# Side-chain requirements of a minibinder against a bacterial cupin

An isoleucine on a strand near the C-terminus marked the binding site of the target, a bacterial cupin type-2 domain-containing protein. In the starting model, one helix of a 68-residue minibinder hydrogen-bonded to its backbone while another covered its side chain. All structures, and all gains, losses and neutral effects described here, were computational estimates rather than measurements.

Target sequence: MLPLITPASEVEATPIGAAKNTSMQVLIPPSAADNFIMRRITIKAGGSMPNHTNSVEHEQYVLSGSAEVGIGDKMYQAKQDDVLLIPAGVPHWYKASADEDYIFLCLIPNKKDIITLVDAS

Starting binder: DLLEQIIDNIEYNIEQGATPEQITKAIELFLVQYKGKYLSEEEKERIYEALEEGDEEALEEILEEILQ

Predicted structure:
């Protein structure tokens, strides 16, 4: 395992085809570290991610913007500087505000993840 | 092995009654997350058709090509 210091802006952003106007940058990939994967996710203004579950938990930090976030059967308003915990197996979705991009860090364990769409359209 | 993980994802989703559309979207999320890979419309159509037909051999061939 080698040390790493890289500007996040240099990491390629990949569109998420299953989502609306959403992209992901894998900042610290599963090949670089044993325990955690660090990603930066951008949901452009008015964009969204569909309701889905993961078999791993998510720890998140909101870098900028605001969004409605569904977690389980509840809806939350998330904004810059908020932290979120999404427990494993819990359905979640995101809807960025109409006015600005929602950008957040998302850390997941570096282990097998089963992904399931709940209410895909 | 990423191929093995994708197959496990597909099998689990089939057991849960997921549609081919839902499974294709799950594969899209998985590939971005673990490979930084964006699926072309052709690749999505091939995956969708293989799932719809239950053609496991075709599905594995497509996924192998994508992961190379």
């Amino acid at each position: 395992m080698l040390p790493l210091i890289t500007p996040a802006s240099e990491v390629e952003a990949t569109p998420i085809g299953a989502a609306k106007n959403t992209s992901m940058q894998v900042l610290i990939p599963p090949s670089a570290a044993d325990n955690f994967i660090m990603r930066r996710i951008t949901i452009k203004a008015g964009g969204s991610m569909p309701n889905h579950t993961n078999s791993v938990e998510h720890e998140q930090y909101v870098l900028s913007g605001s969004a409605e976030v569904g977690i389980g059967d509840k809806m939350y308003q998330a904004k810059q500087d908020d932290v979120l915990l999404i427990p494993a197996g819990v359905p979640h979705w995101y809807k960025a505000s109409a006015d600005e991009d929602y950008i957040f860090l998302c850390l997941i364990p570096n282990k097998k993840d089963i992904i399931t769409l709940v209410d895909a359209s | 092995d990423l191929l093995e993980q994708i197959i496990d994802n597909i099998e689990y989703n089939i057991e849960q009654g997921a549609t081919p559309e839902q499974i294709t979207k799950a594969i899209e999320l998985f590939l971005v997350q673990y490979k930084g890979k964006y699926l072309s419309e052709e690749e999505k159509e091939r995956i969708y058709e293989a799932l719809e037909e239950g053609d496991e051999e075709a599905l594995e061939e497509i996924l192998e090509e994508i992961l190379q």

Each variant was made from the running best, initially the starting binder, and compared with it. Substitutions were carried forward only where stated.

## Helices 1 and 2

The first variant combined Q5D, L29Q, F30W and V32E. Binder Q5 had touched target K112, L29 had lain among target I16, A18, H52 and I115, F30 had met target I115, and V32 had covered target T14, I16 and M24. The binder bearing these substitutions was predicted to engage the target far less tightly than the running best did. No reliable pose emerged, possibly because polar side chains now faced a largely nonpolar surface.

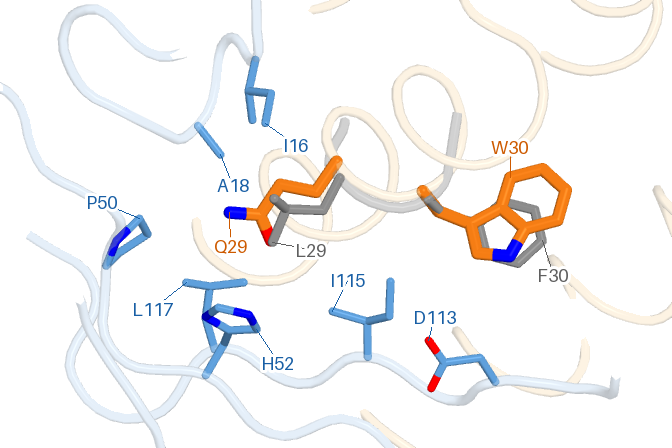
L29Q and F30W are laid onto the earlier pose near target I16, H52 and I115, with old side chains gray, new ones orange and target residues blue. Throughout, dashed lines are the polar contacts of just the one model drawn; only those that persist from model to model count as bonds in the text.

Q5T, N13D, K25L and L29I were tried together. Besides the contacts of binder Q5 and L29, this involved the hydrogen bonds from N13 to target T116 and the I115 backbone, and the contact of K25 with target A18 and L117. According to the structural model, the set greatly decreased binding. The binder's placement became uncertain. Aspartate lacks asparagine's hydrogen-bond donor, which may have contributed.

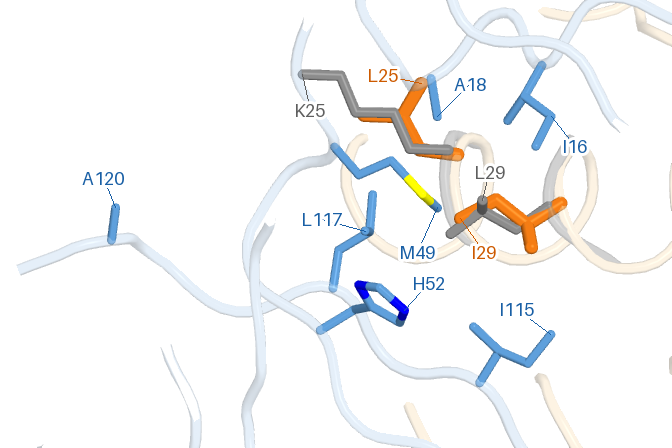
L29I and K25L are shown near target A18, H52, I115 and L117.

A26L and Y34M replaced an alanine facing target I115 and a tyrosine that rested on target I37 and D113 and hydrogen-bonded to the K111 backbone. As far as predicted binding went, the pair was strongly detrimental. The complex was poorly defined, leaving crowding by leucine and loss of the tyrosine contacts as possible causes.

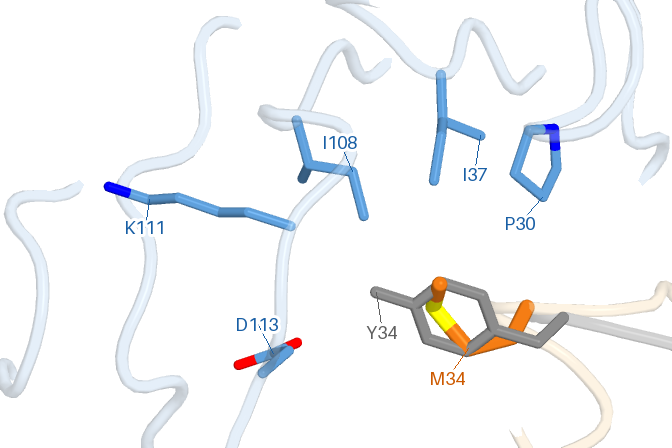
Y34M is shown with target P30, I37, K111 and D113.

Y34K then changed the same tyrosine alone. Under this substitution, modelled binding was far worse, and no dependable pose remained. In this background, lysine apparently could not stand in for the ring and its hydroxyl.

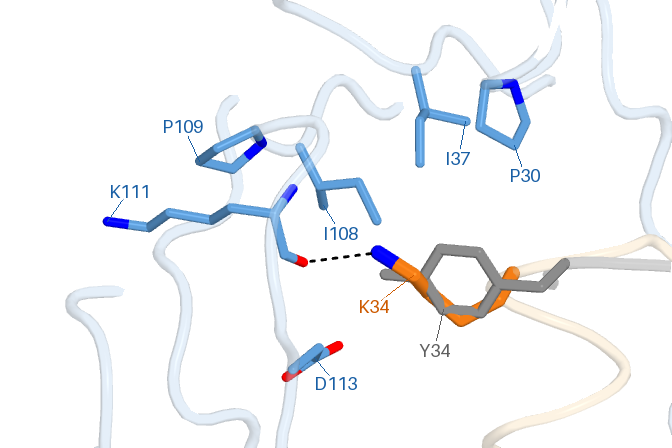
Y34K is shown among target I37, I108, K111 and D113.

## The target's C-terminal segment and neighboring surface

Q5E altered the binder glutamine lying against target K112. With the binder carrying it, affinity was expected to rise, and the variant became the running best. E5 still touched that lysine, while binder F30 and Q33 lost their packing against target I115 and R39, respectively. Charge attraction was a likely reason for the gain, although no salt bridge from E5 appeared.

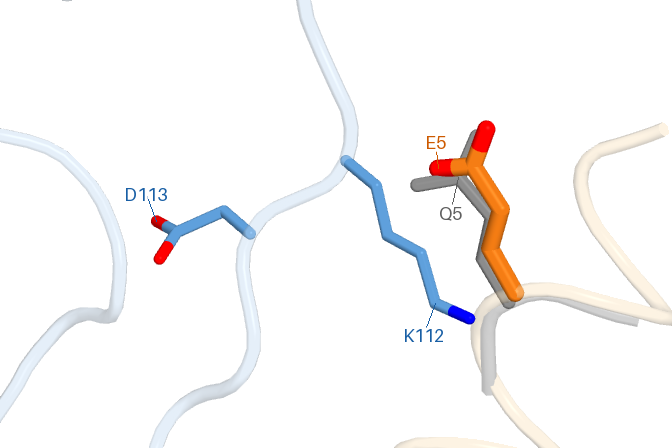
Q5E is shown beside target K112 and D113.

K25M replaced the binder lysine resting on target A18 and L117. The resulting binder was predicted to engage the target less tightly than the running best did. Methionine kept those partners, but binder L29 lost target H52, and binder E28 traded packing on target A18 for a hydrogen bond to the G17 backbone. These neighboring shifts may have accounted for the loss in this setting.

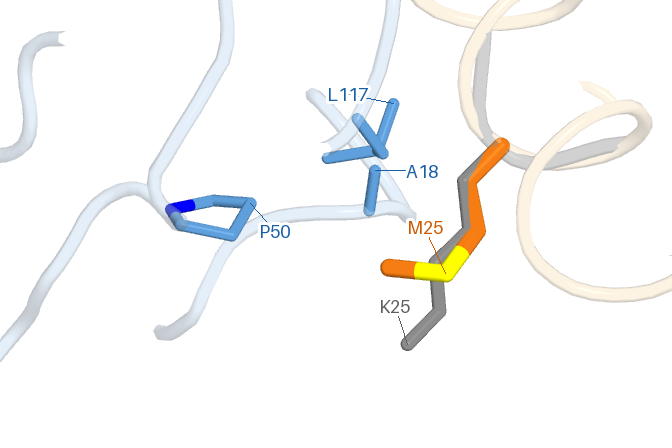
K25M is shown with target A18, P50 and L117.

The next variant carried N13V, E28D, Q33M and Y38F. Binder N13 had hydrogen-bonded to target I115 and T116, and Q33 to target R39 and D113, while E28 and Y38 had lain along the target loop from P15 to A18. According to the model, these substitutions sharply decreased binding. No trustworthy pose was found. Neither valine nor methionine could reproduce the amide hydrogen bonds, a plausible part of the cause.

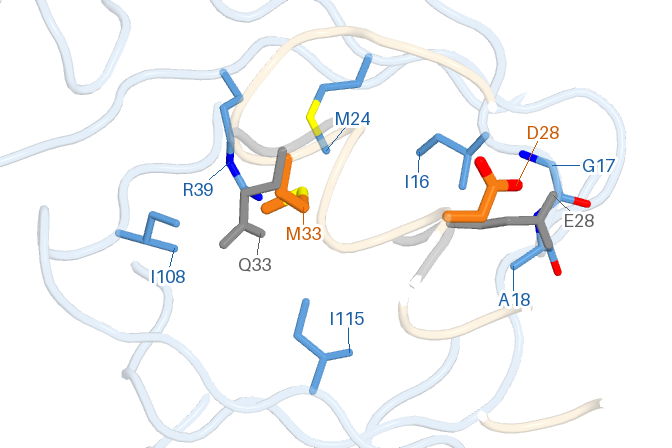
Q33M and E28D are laid onto the earlier pose near target G17, A18, R39 and I108.

E5K reversed the binder's charge beside target K112. For computed binding, this was highly detrimental, and the binder had no settled position. Repulsion between the lysines would fit both this result and the earlier gain with glutamate.

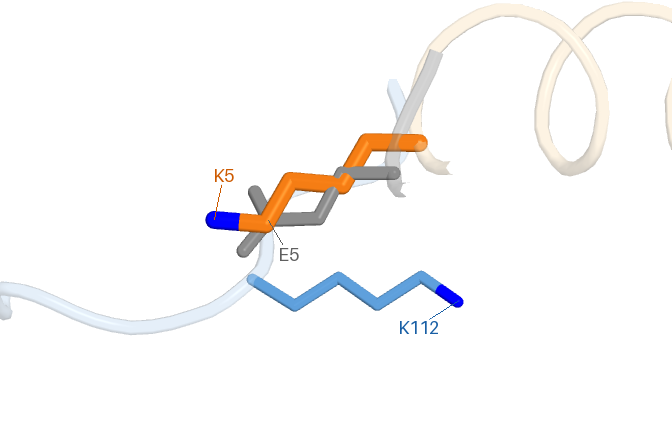
E5K is shown next to target K112.

Q33R and Y34F changed the binder glutamine bonded to target R39 and D113 and the tyrosine bonded to the target K111 backbone. Under this pair, predicted binding was far worse. The new contacts could not be established. Arginine may have repelled target R39, but its effect was inseparable from removal of the tyrosine hydroxyl.

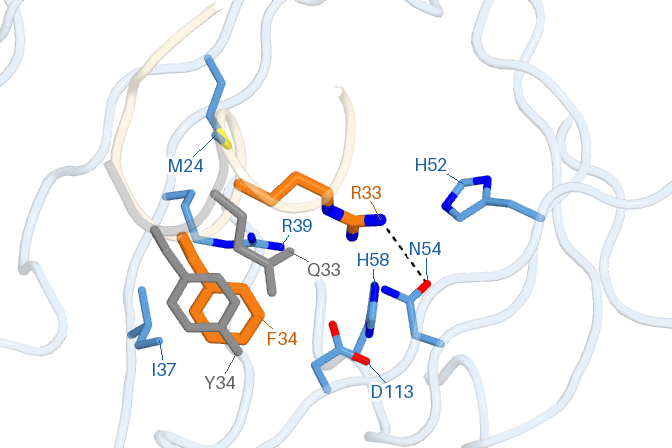
Q33R and Y34F are shown near target M24, I37, R39 and D113.

E5L, E28H, L29I and V32G followed. Binder E5 had touched target K112, E28 target G17 and A18, L29 target A18, H52 and I115, and V32 target T14, I16 and M24. With these substitutions, affinity was expected to fall steeply. The model gave no reliable arrangement. Lost negative charge, altered branching at position 29 and a helix loosened by glycine could each have mattered.

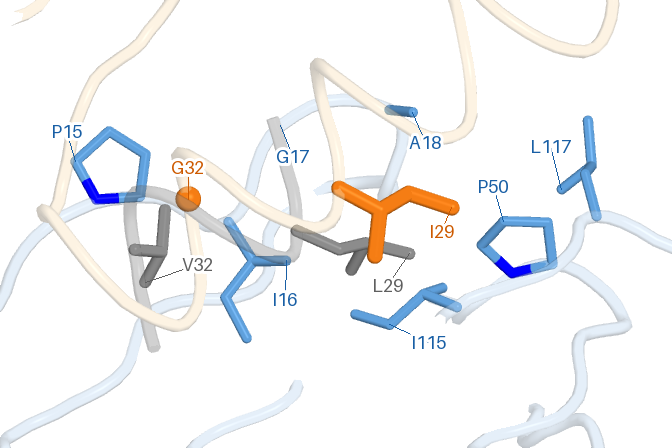
L29I and V32G are shown with target I16, A18, I115 and L117.

## The binder's periphery and the end of helix 2

A58S altered a residue in binder helix 4 that had no persistent target contact. The binder bearing it was predicted to engage the target about as tightly as the running best did. Serine also stayed clear of the target, probably explaining the result.

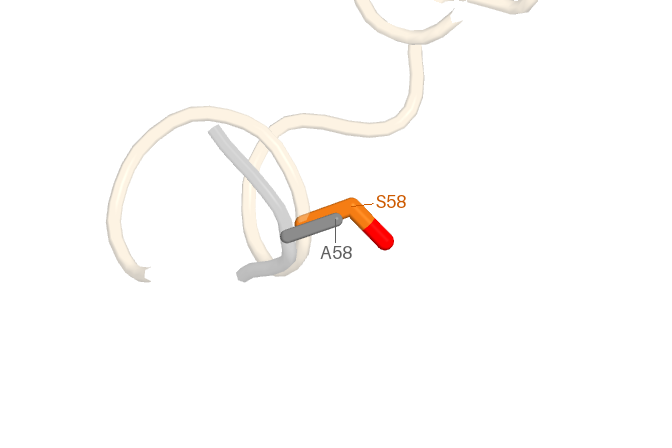
A58S is shown with no target residue close enough to draw.

K35G removed a side chain at the end of binder helix 2 that lacked a steady target partner. According to the structural model, it left binding essentially unaffected. Glycine found no partner either, although contacts elsewhere shifted. For example, binder Y34 replaced Q33 in hydrogen-bonding to target D113, F30 regained target I115, and E5 lost target K112. The gains and losses may have balanced.

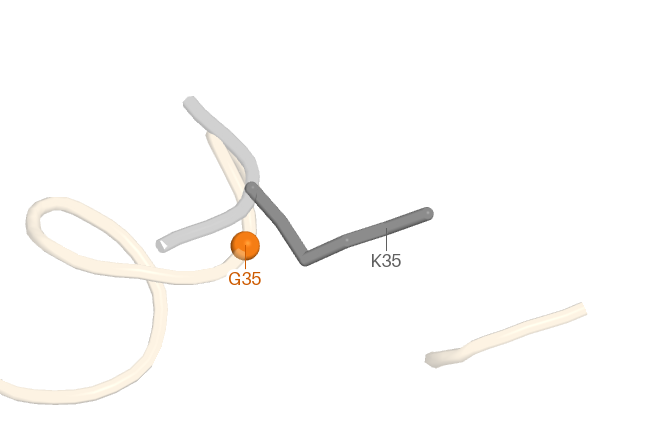
K35G is shown without any target residue in range.

A18Q and V32P were introduced together. The binder's own A18, in a loop, had made no lasting target contact, whereas V32 had covered target T14, I16 and M24. As far as predicted binding went, the pair was strongly beneficial, and both were carried forward.

Binder Q18 lay against target T116 and hydrogen-bonded to the L117 backbone, while P32 kept valine's partners. Elsewhere, binder F30, Y34 and Y38 gained contact with target I115, P30 and T14, respectively, and binder N9 and Q33 lost hydrogen bonds to target D113. Glutamine may have helped by extending the interface along the strand, and proline by reshaping the helix end, but neither was tested alone.

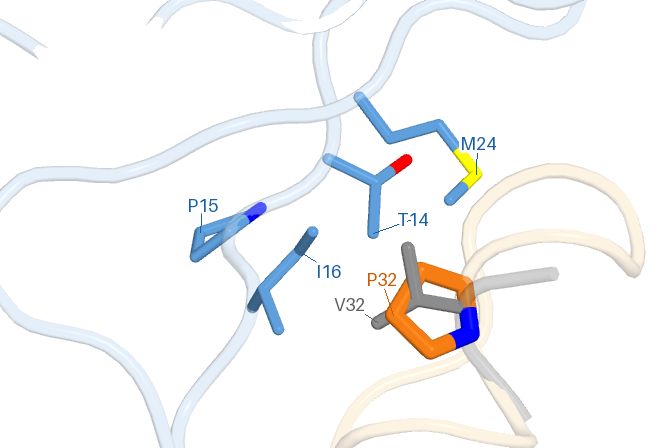
V32P is shown against target T14, P15, I16 and M24.

K25M, Q33G, Y34K and Y38N were then combined. Binder K25 had touched target A18 and L117, Q33 had hydrogen-bonded to target R39, Y34 had rested on target P30, and Y38 on target T14 and P15. Under these substitutions, modelled binding was better, and the variant became the running best.

Binder M25 additionally reached target P50, K34 and N38 hydrogen-bonded to the target backbone at K111 and G17, respectively, and G33 only grazed the surface. Binder E5 and N9 gained bonds to the target D113 backbone, as did the G36 backbone to target T14. K25M and Y34K had each been unfavorable alone, so their effects probably depended on context, perhaps the new proline and glycine at positions 32 and 33.

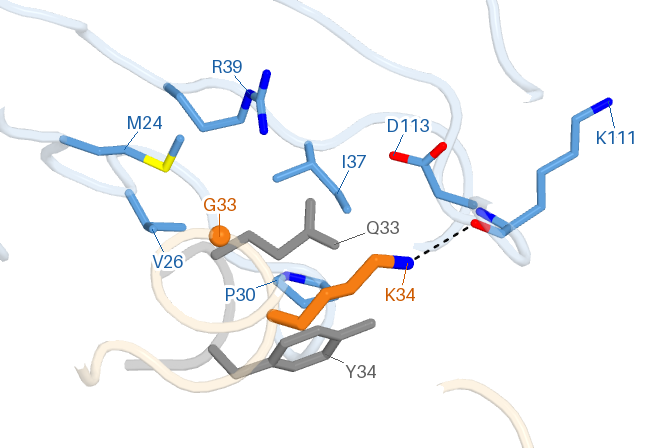
Q33G and Y34K are shown with target M24, P30, R39 and K111.

## The helical scaffold and the interface rim

I10V and E45A changed residues in binder helices 1 and 3 that had no regular contact with the target. With the binder carrying both, affinity was expected to hold roughly steady. Neither replacement engaged the target, and the fold presumably tolerated the smaller side chains.

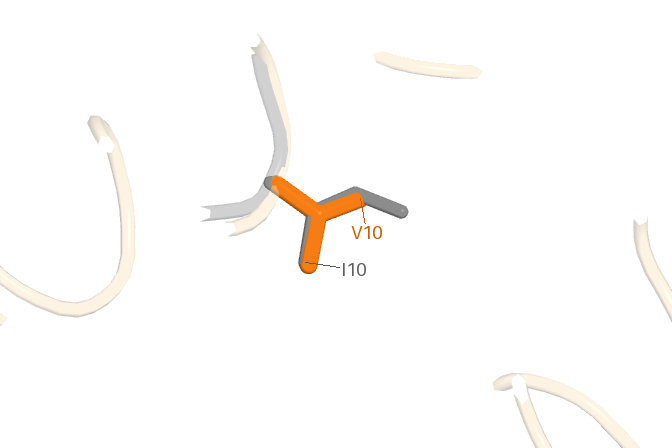
I10V is shown with no target residue near enough to include.

G33E and K37T replaced a binder glycine that had brushed target M24, V26 and P30 and a lysine that had scarcely reached target T14. This binder was predicted to engage the target about as tightly as the running best did. T37 remained marginal, while E33 formed a salt bridge with target R39 and touched M24 and I108. However, it also sat near the negative charge of target D113, and binder N38 lost its bond to target G17. These costs may have cancelled the gain.

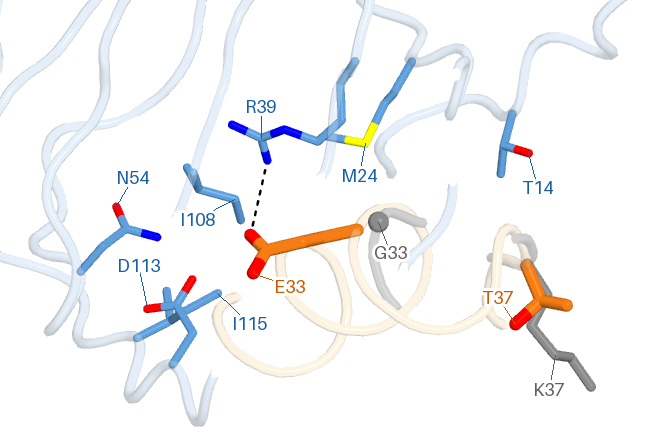
G33E and K37T are shown near target T14, M24, R39 and D113.

I14A shortened a side chain in binder helix 1 that had no stable target contact. According to the model, it left binding largely unaffected. Alanine likewise made none, suggesting that the position contributed little to recognition.

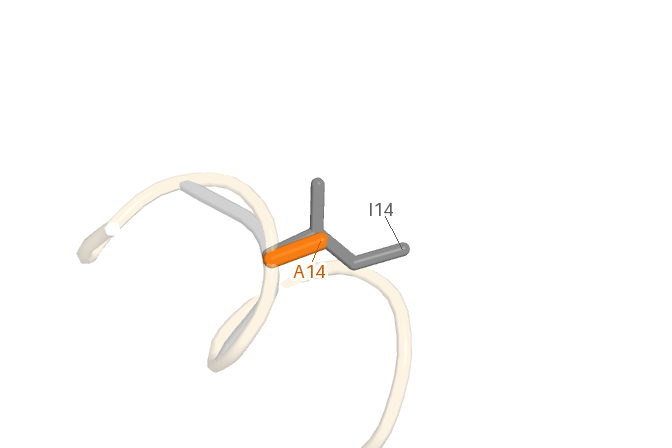
I14A is shown with no target residue within drawing distance.

E5D, Y12R, E28D and N38E were made together. Binder E5 had touched target K112 and bonded to the D113 backbone, Y12 had covered target I114, E28 had met target G17 and A18, and N38 had bonded to the target G17 backbone. For predicted binding, the set was strongly detrimental.

Binder D5 hardly reached target K112, and E38 rested on target P15, neither retaining its predecessor's hydrogen bond. R12 and D28 kept their packing partners. New bonds from binder D28 to the target A18 backbone and from binder Q16 to target T116 apparently did not compensate. Binder N9, N13 and P32 also lost contacts. Aspartate's shorter reach at position 5 was one possible cause among several.

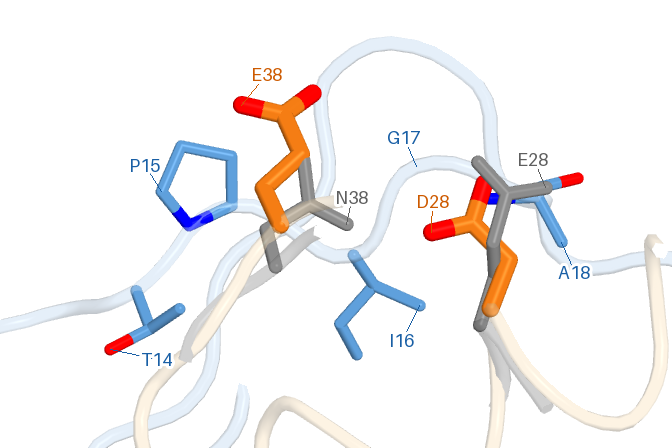
E28D and N38E are shown along target T14, P15, I16, G17 and A18.

## The whole interface

The best design carried Q5E, A18Q, K25M, V32P, Q33G, Y34K and Y38N. It was predicted to bind far better than the starting binder, with a confidently modelled interface.

Final binder: DLLEEIIDNIEYNIEQGQTPEQITMAIELFLPGKKGKNLSEEEKERIYEALEEGDEEALEEILEEILQ

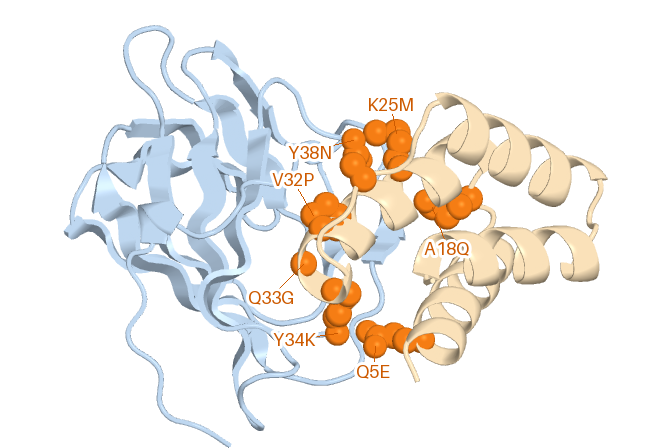
The final complex is shown with the target pale blue, the binder pale orange and side chains that differ from the start as orange spheres.

The predictions favored a binder that followed the target's K112 to L117 segment with polar side chains. Glutamate at binder position 5, beside target K112, had the clearest individual support, and binder D8 formed a salt bridge with the same lysine. Amides at binder positions 9, 13 and 18 hydrogen-bonded to the target backbone, while binder Y12 covered target I114.

On helix 2, the favored design presented nonpolar side chains at positions 26, 29 and 30 to target I115, and a compact proline at 32 to target T14, I16 and M24. Binder Q18 and P32 were supported only as a pair, and M25, G33, K34 and N38 only as a group added to that pair.

The predictions argued against lysine at binder position 5, and against K25M or Y34K alone on the original helix 2. Every variant that replaced binder N13, A26, E28 or L29 also fared far worse, although always alongside other substitutions. Changes that stayed clear of the target offered no predicted gain.